The target was GrlR from Brevundimonas, a negative regulator of type III secretion. The site lay mainly on its β-strands, where hydrophobic side chains sat among charged ones.

Target sequence: MDDGLYRIGFRTRLGTGYGVVVLQNGRIAGGDSSSFYTGSYTVQGARFTATLQLDRHTIVPVLRSVFGVERARIELQGDILGHEAIISGSSPDAPDVSFQAVLSRLA

Starting minibinder, 73 residues: MDEDALELLAFARRTSLKAYRRLKAILENFNDNELDREILRMVARAYRRAKSKKLRAVASGIEEFLERARRKR

Backbone model:
């Protein structure tokens, strides 16, 4: 995966969200309307793996985390398909929740 | 999970266990919104270009599933 700005679309059984992330030099950072994420990623061939920390930047009473918690460590793994990635993930802080996402390059 | 999703999973399981595991993770909570369709289209696109005849067959199964879901809307 090239360094760049990416759209992330994600879902769990609790909801769907969209945000943006920057990937640069093995570091990932981004956010959406209520939460931000920071962490690191590794690419080996067409395999993407990452560890993110999710936290809230804004308390909006009607918006809920797709993990059902305000803070979480998220483990991601996925396949790189050209300029996109299909990602699945989980969190020890919400072990019953499976996570699916798509990364798509914006710039 | 609806019957079309279970049928696709059964086909994938008979065809490629790797494809089955990927599709199971996606289809467990498929709600036929734009993101769900986007994910499945990306997988179908990747499998359509695969050298494996089995993966290309799974791509066709995904495409048929998406068309059936569109007609139900």
């Amino acid at each position: 995966m090239d360094d760049g700005l990416y759209r992330i679309g994600f879902r769990t059984r609790l909801g769907t969200g969209y945000g943006v992330v920057v990937l640069q030099n093995g570091r990932i950072a981004g956010g959406d309307s209520s939460s931000f994420y920071t962490g690191s990623y590794t690419v080996q061939g067409a395999r993407f793996t990452a560890t993110l920390q999710l936290d809230r930047h804004t308390i909006v009473p009607v918006l809920r985390s797709v993990f059902g918690v305000e803070r979480a460590r998220i483990e991601l793994q996925g396949d790189i398909l050209g300029h996109e990635a299909i990602i699945s993930g989980s969190s020890p802080d919400a072990p019953d929740v499976s996570f699916q996402a798509v990364l798509s390059r914006l710039a | 999970m609806d019957e079309d999703a279970l049928e696709l999973l059964a086909f994938a399981r008979r065809t490629s266990l790797k494809a089955y595991r990927r599709l199971k993770a996606i289809l467990e909570n498929f709600n036929d919104n734009e993101l769900d369709r986007e994910i499945l289209r990306m997988v179908a696109r990747a499998y359509r270009r695969a050298k494996s005849k089995k993966l290309r067959a799974v791509a066709s199964g995904i495409e048929e599933f998406l068309e059936r879901a569109r007609r139900k809307r």

Every structure and binding effect described here was predicted by computation, not measured.

The starting binder met the target with helices 2 and 3. On helix 3, L35 rested on target G9, F10, R11 and Y18, while I39, M42, V43 and A46 covered a patch around target L81, I86 and V102. Binder D36, E38 and R45 formed salt bridges with target R11, R7 and E84, respectively. From helix 2, R22 paired with target D79, and I26 made a backbone hydrogen bond to target R11. Each step applied one or more replacements to the parent, meaning the best design up to that point.

## Step 1: N29H+L35R+V43R

N29H+L35R+V43R underperformed in silico and was dropped. Binder N29 had only grazed the target, but L35 had lain on target G9, F10, R11 and Y18, and V43 on target I86. The variant could not be placed reliably. Two arginines at hydrophobic packing positions were a plausible cause, although their effects were not separated.

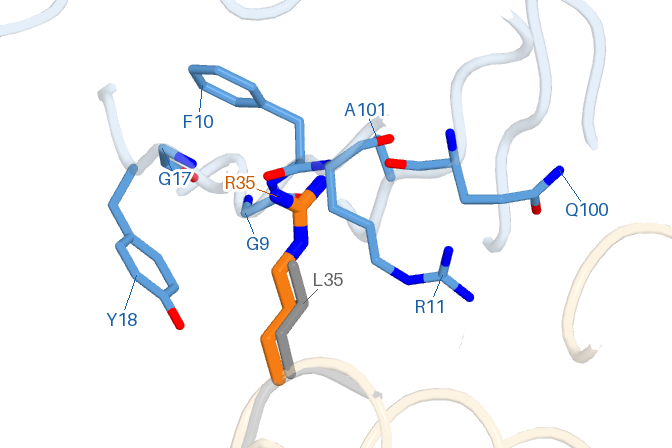
L35R laid onto the parent's pose, with the old side chain in gray, the new one in orange and target residues, including G9, F10, R11 and Y18, in blue. Only one of the repeated predictions is pictured each time, with dashes for its possible hydrogen bonds; the text counts only contacts that most of the models share.

## Step 2: A50S

A50S was predicted to bind much more tightly and became the parent. Neither alanine nor serine at this loop position touched the target consistently. Elsewhere, binder I26 gained packing on target Q100, I39 traded target V102 for R11 and I86, and binder R22 no longer sat near the like-charged target R47. The loop may have altered how the helices settled, but no direct contact explained the gain.

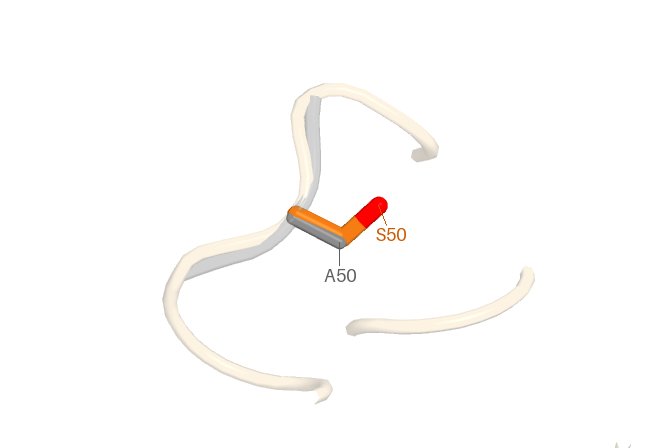
A50S, with the old binder laid onto the new pose and no target residue near enough to draw.

## Step 3: M42Y

M42Y was predicted to be strongly deleterious, so methionine stayed. From helix 3, M42 had reached target L81, E84, A85, I86 and V102. With tyrosine, no dependable pose emerged. A flexible methionine can adapt to an uneven surface that a rigid, bulky ring probably could not fit.

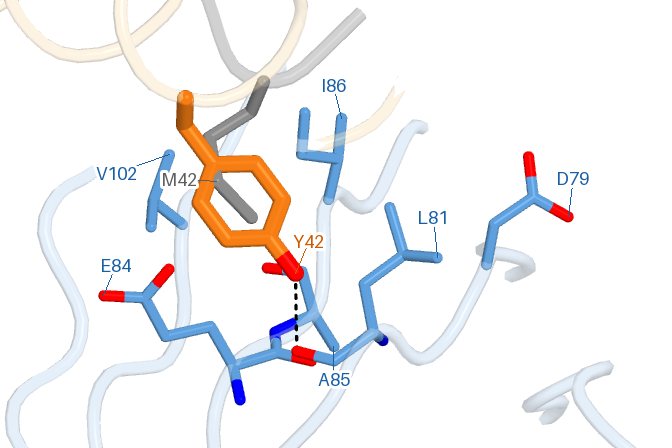
M42Y beside target L81, E84, I86 and V102.

## Step 4: I26P

I26P underperformed the parent by a wide margin in silico and was discarded. Proline still touched target Q100, but the backbone hydrogen bond to target R11 disappeared, and helix 3 lost packing on target Y18, V102 and R11. Proline tends to distort helices, so a disturbance of helix 2 may have spread across the interface.

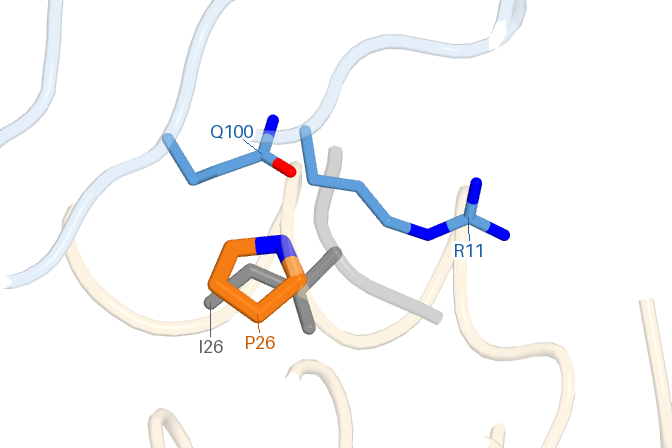
I26P with target R11 and Q100.

## Step 5: M42K

With M42K, the design was predicted to bind far more weakly, and the parent stood. Lysine kept contact with target E84 and V102 and formed a salt bridge with E84, but gave up methionine's packing on target L81, A85 and I86. Binder I26 also lost its backbone bond to target R11. The new charge pair apparently could not repay the lost hydrophobic coverage.

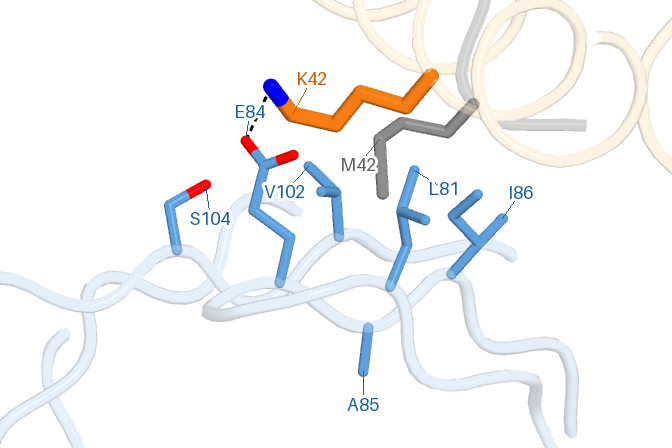
M42K among target L81, E84, I86 and V102.

## Step 6: I39D

I39D was predicted to be highly deleterious and was not kept. The isoleucine on helix 3 had leaned on target R11, I86 and Q100, whereas the aspartate variant had no trustworthy placement. Burying a short, charged side chain probably cost more than any attraction to target R11 could return.

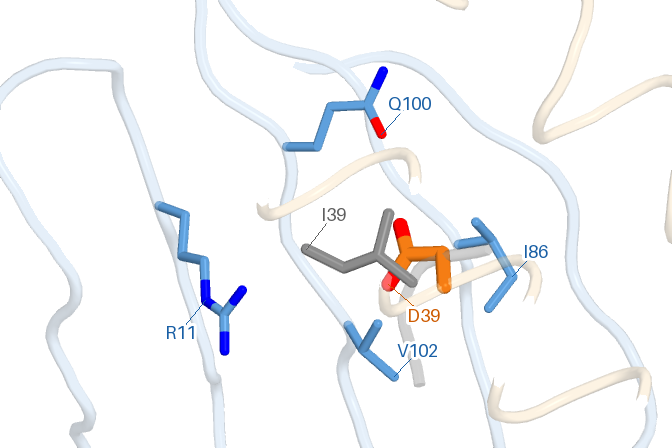
I39D near target R11, I86, Q100 and V102.

## Step 7: I26T+D36T+R49E

I26T+D36T+R49E greatly underperformed in silico, leaving the parent unchanged. Binder I26 had engaged target R11 and Q100, D36 had formed a salt bridge with that same arginine, and R49 had rested on target L81. The variant's pose was too uncertain to show which of these mattered.

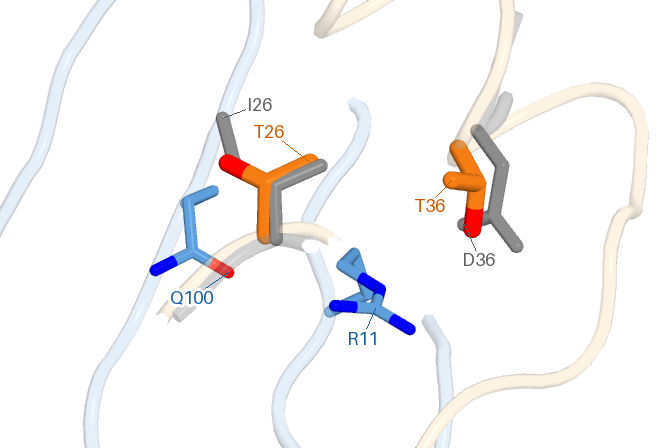
I26T+D36T laid onto the parent's pose, with target R11 and Q100.

## Step 8: L35E+M42L+V58I

Much weaker binding was predicted for L35E+M42L+V58I, which was set aside. In a shifted pose, binder E35 left target G9, F10 and R11, retaining T16 and Y18 and adding a backbone hydrogen bond to Y18. Binder L42 touched only target R7 and V102, and position 58 on helix 4 stayed out of contact. Thinner hydrophobic packing may have outweighed new contacts from helix 2, but no replacement could be singled out.

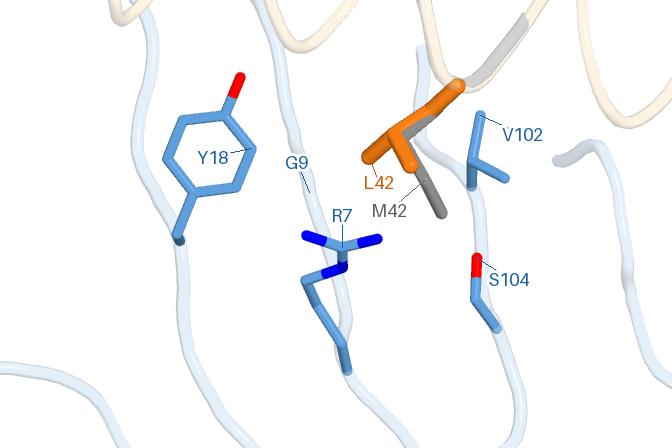
M42L with target R7, Y18 and V102, the old binder laid onto the new pose.

## Step 9: L35V

L35V was predicted to bind far more weakly, and leucine was retained. Valine touched the same target residues, G9, F10, R11, T16 and Y18, yet the pose moved, and target R11 lost its backbone bond with binder N29 and its packing with binder I39. Keeping those partners with a shorter, β-branched side chain may have pulled other contacts out of register.

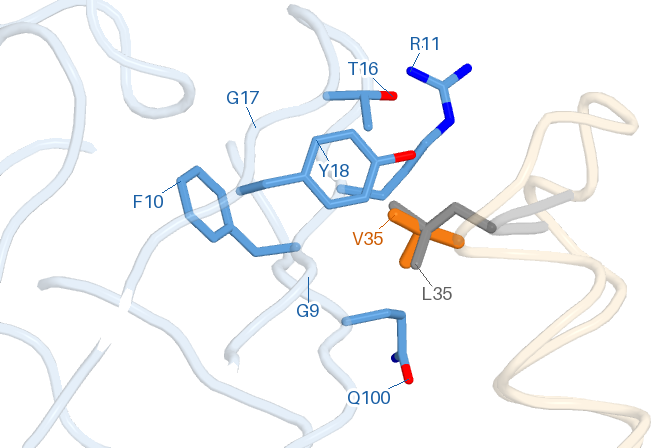
L35V against target G9, F10, R11, T16 and Y18.

## Step 10: R22F+N29T+L35E

R22F+N29T+L35E outperformed the parent in silico, and all three replacements were carried forward. Binder position 22 exchanged a salt bridge with target D79 for aromatic packing on target I86 and Q100, while binder K18 took over the bridge. T29 kept the asparagine's contacts and added a hydrogen bond to target R11. E35 withdrew from target G9, F10 and R11, touching T16 and making a backbone bond to Y18.

The pose shifted, bringing binder I39 onto target G9, F10, T16 and Y18, and binder M42 onto target R7, G9, Y18 and V102. Since L35E had also appeared in step 8, its effect probably depended on, or was outweighed by, its companions.

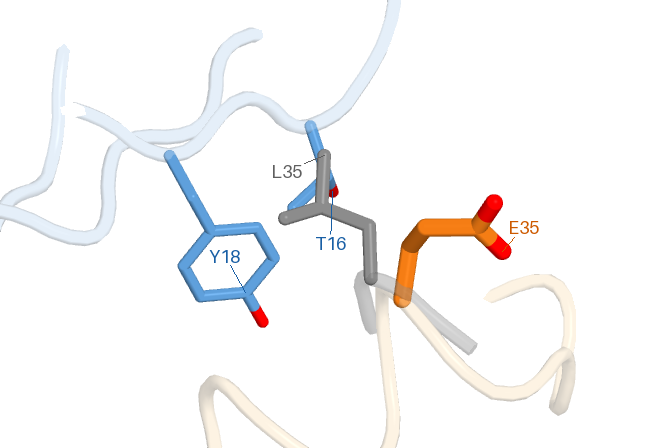
L35E with target T16 and Y18, the old binder laid onto the new pose.

## Step 11: S16D+I39F+A69Q

S16D+I39F+A69Q was predicted to be beneficial and became the parent. Binder positions 16, in a loop, and 69, on helix 4, had no lasting target contact before or after. F39 kept isoleucine's packing on target G9, F10 and T16 and its backbone bond to Y18, and extended to target R11, Q100, A101 and V102. Glycine leaves a hollow on a sheet, and a flat ring could fill the one at target G9. That made F39 the likeliest contributor, though it was not tested alone.

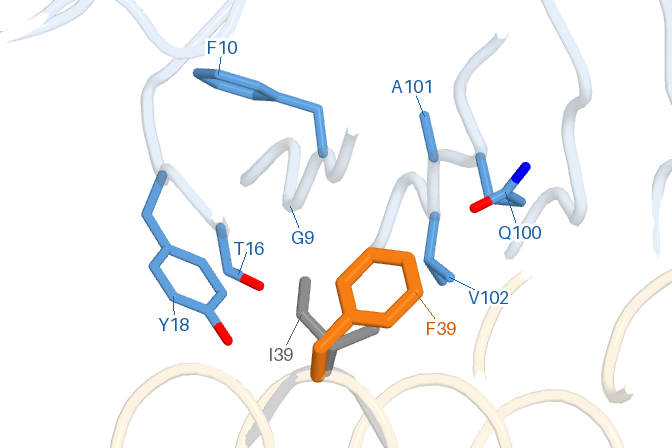
I39F over target G9, F10, Y18, Q100 and V102.

## Step 12: F22R+I26V+M42L

F22R+I26V+M42L was predicted to bind more weakly and was dropped. Binder R22 preserved the packing on target I86 and Q100 and added hydrogen bonds to Q100 and the target I87 backbone. However, V26 swapped packing on target R11 for a backbone bond, and L42 lost target G9. The extra hydrogen bonds seemingly did not compensate for reduced packing.

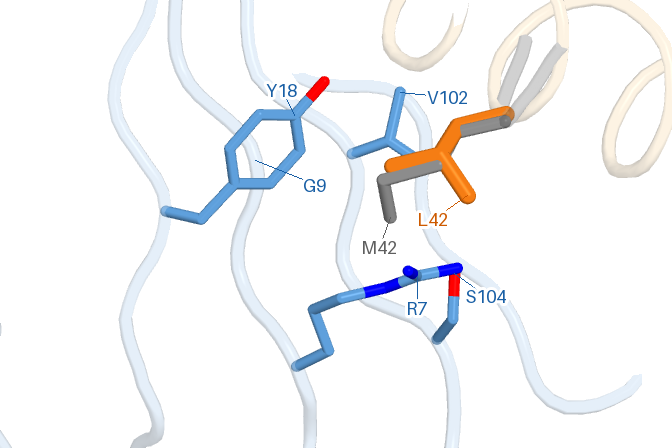
M42L near target R7, G9, Y18 and V102.

## Step 13: I26S+M42T+V43M

In silico, I26S+M42T+V43M underperformed, so the parent remained. Binder S26 replaced packing on target R11 and Q100 with hydrogen bonds. T42 bonded to target R7 and still touched V102, but no longer reached G9 or Y18. Binder position 43 made only glancing contact either way. Small polar side chains probably covered the sheet less well.

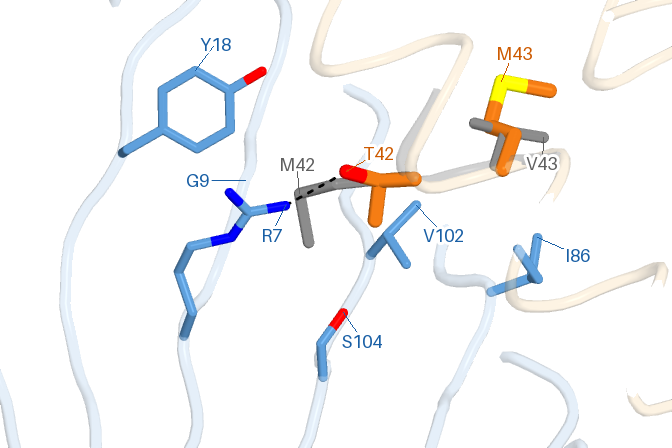
M42T+V43M with target R7, G9, Y18, I86 and V102.

## Step 14: I26L+D36N+R45H

I26L+D36N+R45H was predicted to be neutral and was not adopted. Binder L26 made backbone bonds to target R11 and Q100 in place of packing. N36 lost the salt bridge to target R11 but hydrogen-bonded to both R11 and T16. H45 removed a positive charge from near target R7 and rested on target E84. These changes may have been individually mild or may have cancelled.

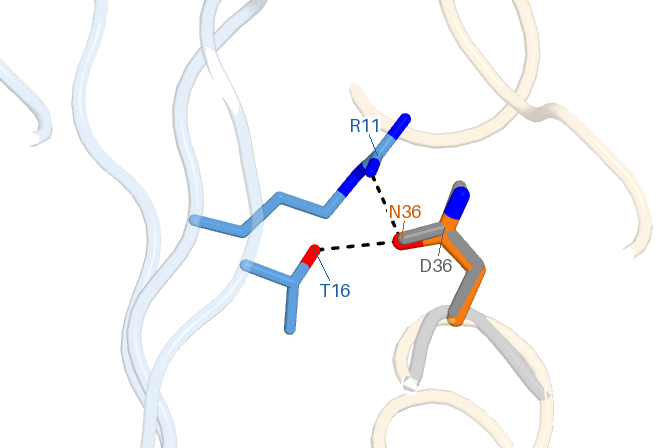
D36N beside target R11 and T16.

## Step 15: L55G

L55G left predicted binding about unchanged, and the parent was kept. Glycine removed a contact between helix 4 and target L81, while binder R49 left its salt bridge with target E84 and settled on L81. Either the leucine's contact contributed little or R49 made up for it.

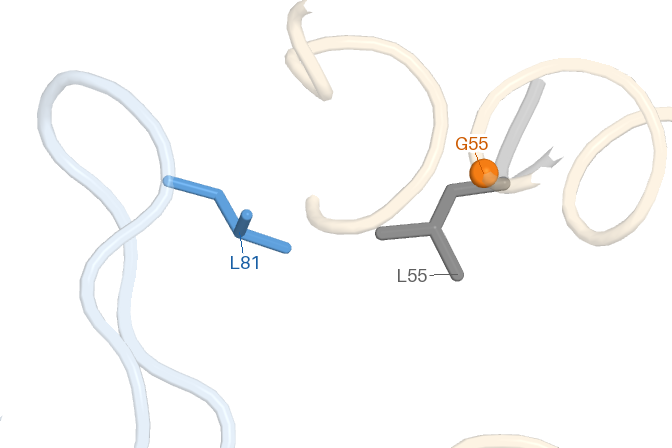
L55G next to target L81.

## Step 16: D36V+M42L+S50T

D36V+M42L+S50T was predicted to be severely deleterious and was discarded. Binder V36 touched target R11 but could form neither aspartate's salt bridge to it nor the hydrogen bond to target T16. L42 lost target G9 and Y18, while T50 made fuller contact with target L81. The polar losses, the reduced packing or both could have been responsible.

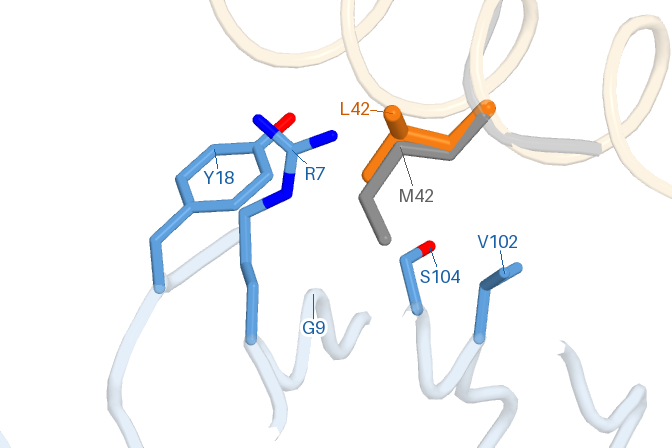
M42L facing target R7, G9, Y18 and V102.

## Step 17: A25N+F30W+F39N

A25N+F30W+F39N fell far behind the parent in silico and went no further. Binder A25 had touched target Q100, loop residue F30 had merely brushed target R11, and F39 had spanned the surface around target G9. No reliable complex was obtained. Exchanging that ring for a small amide was the most plausible cause.

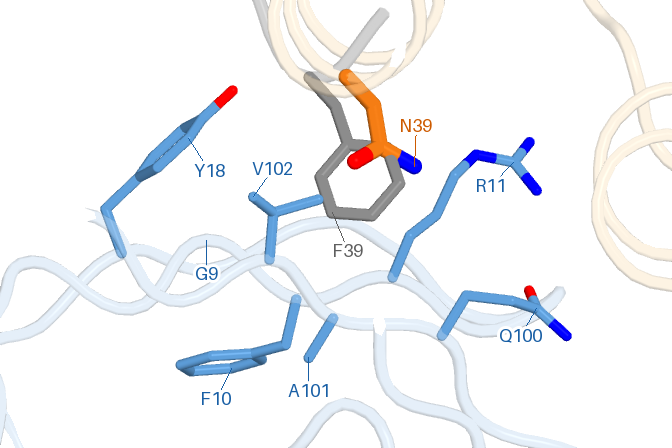
F39N with target G9, F10, R11, Y18 and V102.

## Step 18: N31D

N31D performed about as well as the parent in silico and was not carried forward. The loop asparagine had only skimmed target R11, and aspartate made no persistent contact, so the added charge found no steady partner. The bridge between binder R49 and target E84 disappeared, again without evident cost.

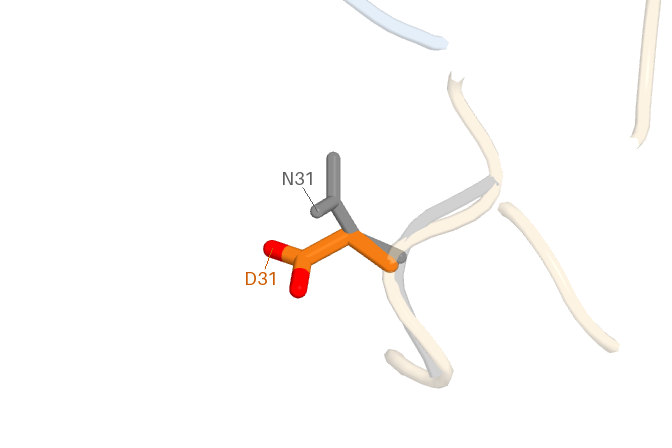
N31D, with no target residue close enough to be shown.

## Step 19: K18H+F39N+R45Y

K18H+F39N+R45Y was predicted to bind much more weakly and was rejected. Binder K18 had paired with target D79 near target R47, and binder R45 had sat near target R7. Any relief of like-charge repulsion failed to rescue the variant, whose pose was uncertain. Both designs containing F39N behaved this way, which supported a central role for the ring without isolating it.

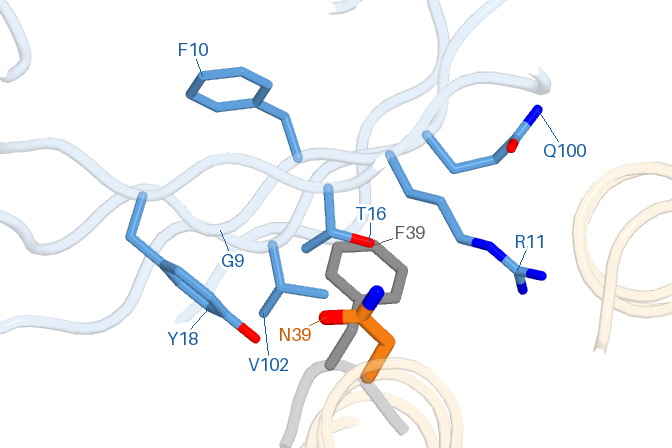
F39N among target G9, F10, T16, Y18 and V102.

## What the predictions favored

The best design came from step 11. It carried S16D+R22F+N29T+L35E+I39F+A50S+A69Q, had a confidently modelled interface and was predicted to bind far more tightly than the start.

Final sequence: MDEDALELLAFARRTDLKAYRFLKAILETFNDNEEDREFLRMVARAYRRSKSKKLRAVASGIEEFLERQRRKR

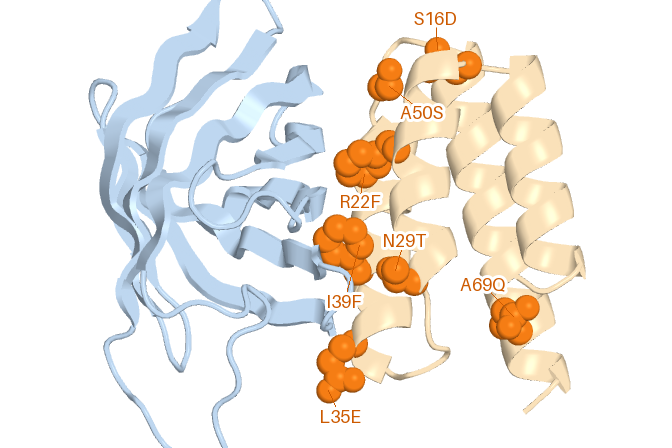
The final complex, with the target in pale blue, the binder in pale orange and side chains that differ from the start as orange spheres.

The predictions favored broad hydrophobic coverage of the target's strands: an aromatic ring at binder position 39 over target G9, a flexible methionine at 42, and binder F22 and I26 against target I86, Q100 and R11. Around this core, they favored polar partners for the target's charges, with binder T29 and D36 at R11, binder E38 at R7 and binder K18 at D79. Serine at binder position 50 gave the only gain traced to a single replacement, although its mechanism remained unclear. Binder positions 31 and 55 tolerated the changes tried.

In the earlier pose, the predictions disfavored proline at binder position 26, valine at 35, aspartate at 39, and tyrosine or lysine at 42. They also disfavored every combination that shortened M42 or put asparagine at 39. Designs that gained a hydrogen bond or salt bridge while giving up core packing generally fared worse than those that kept the sheet covered.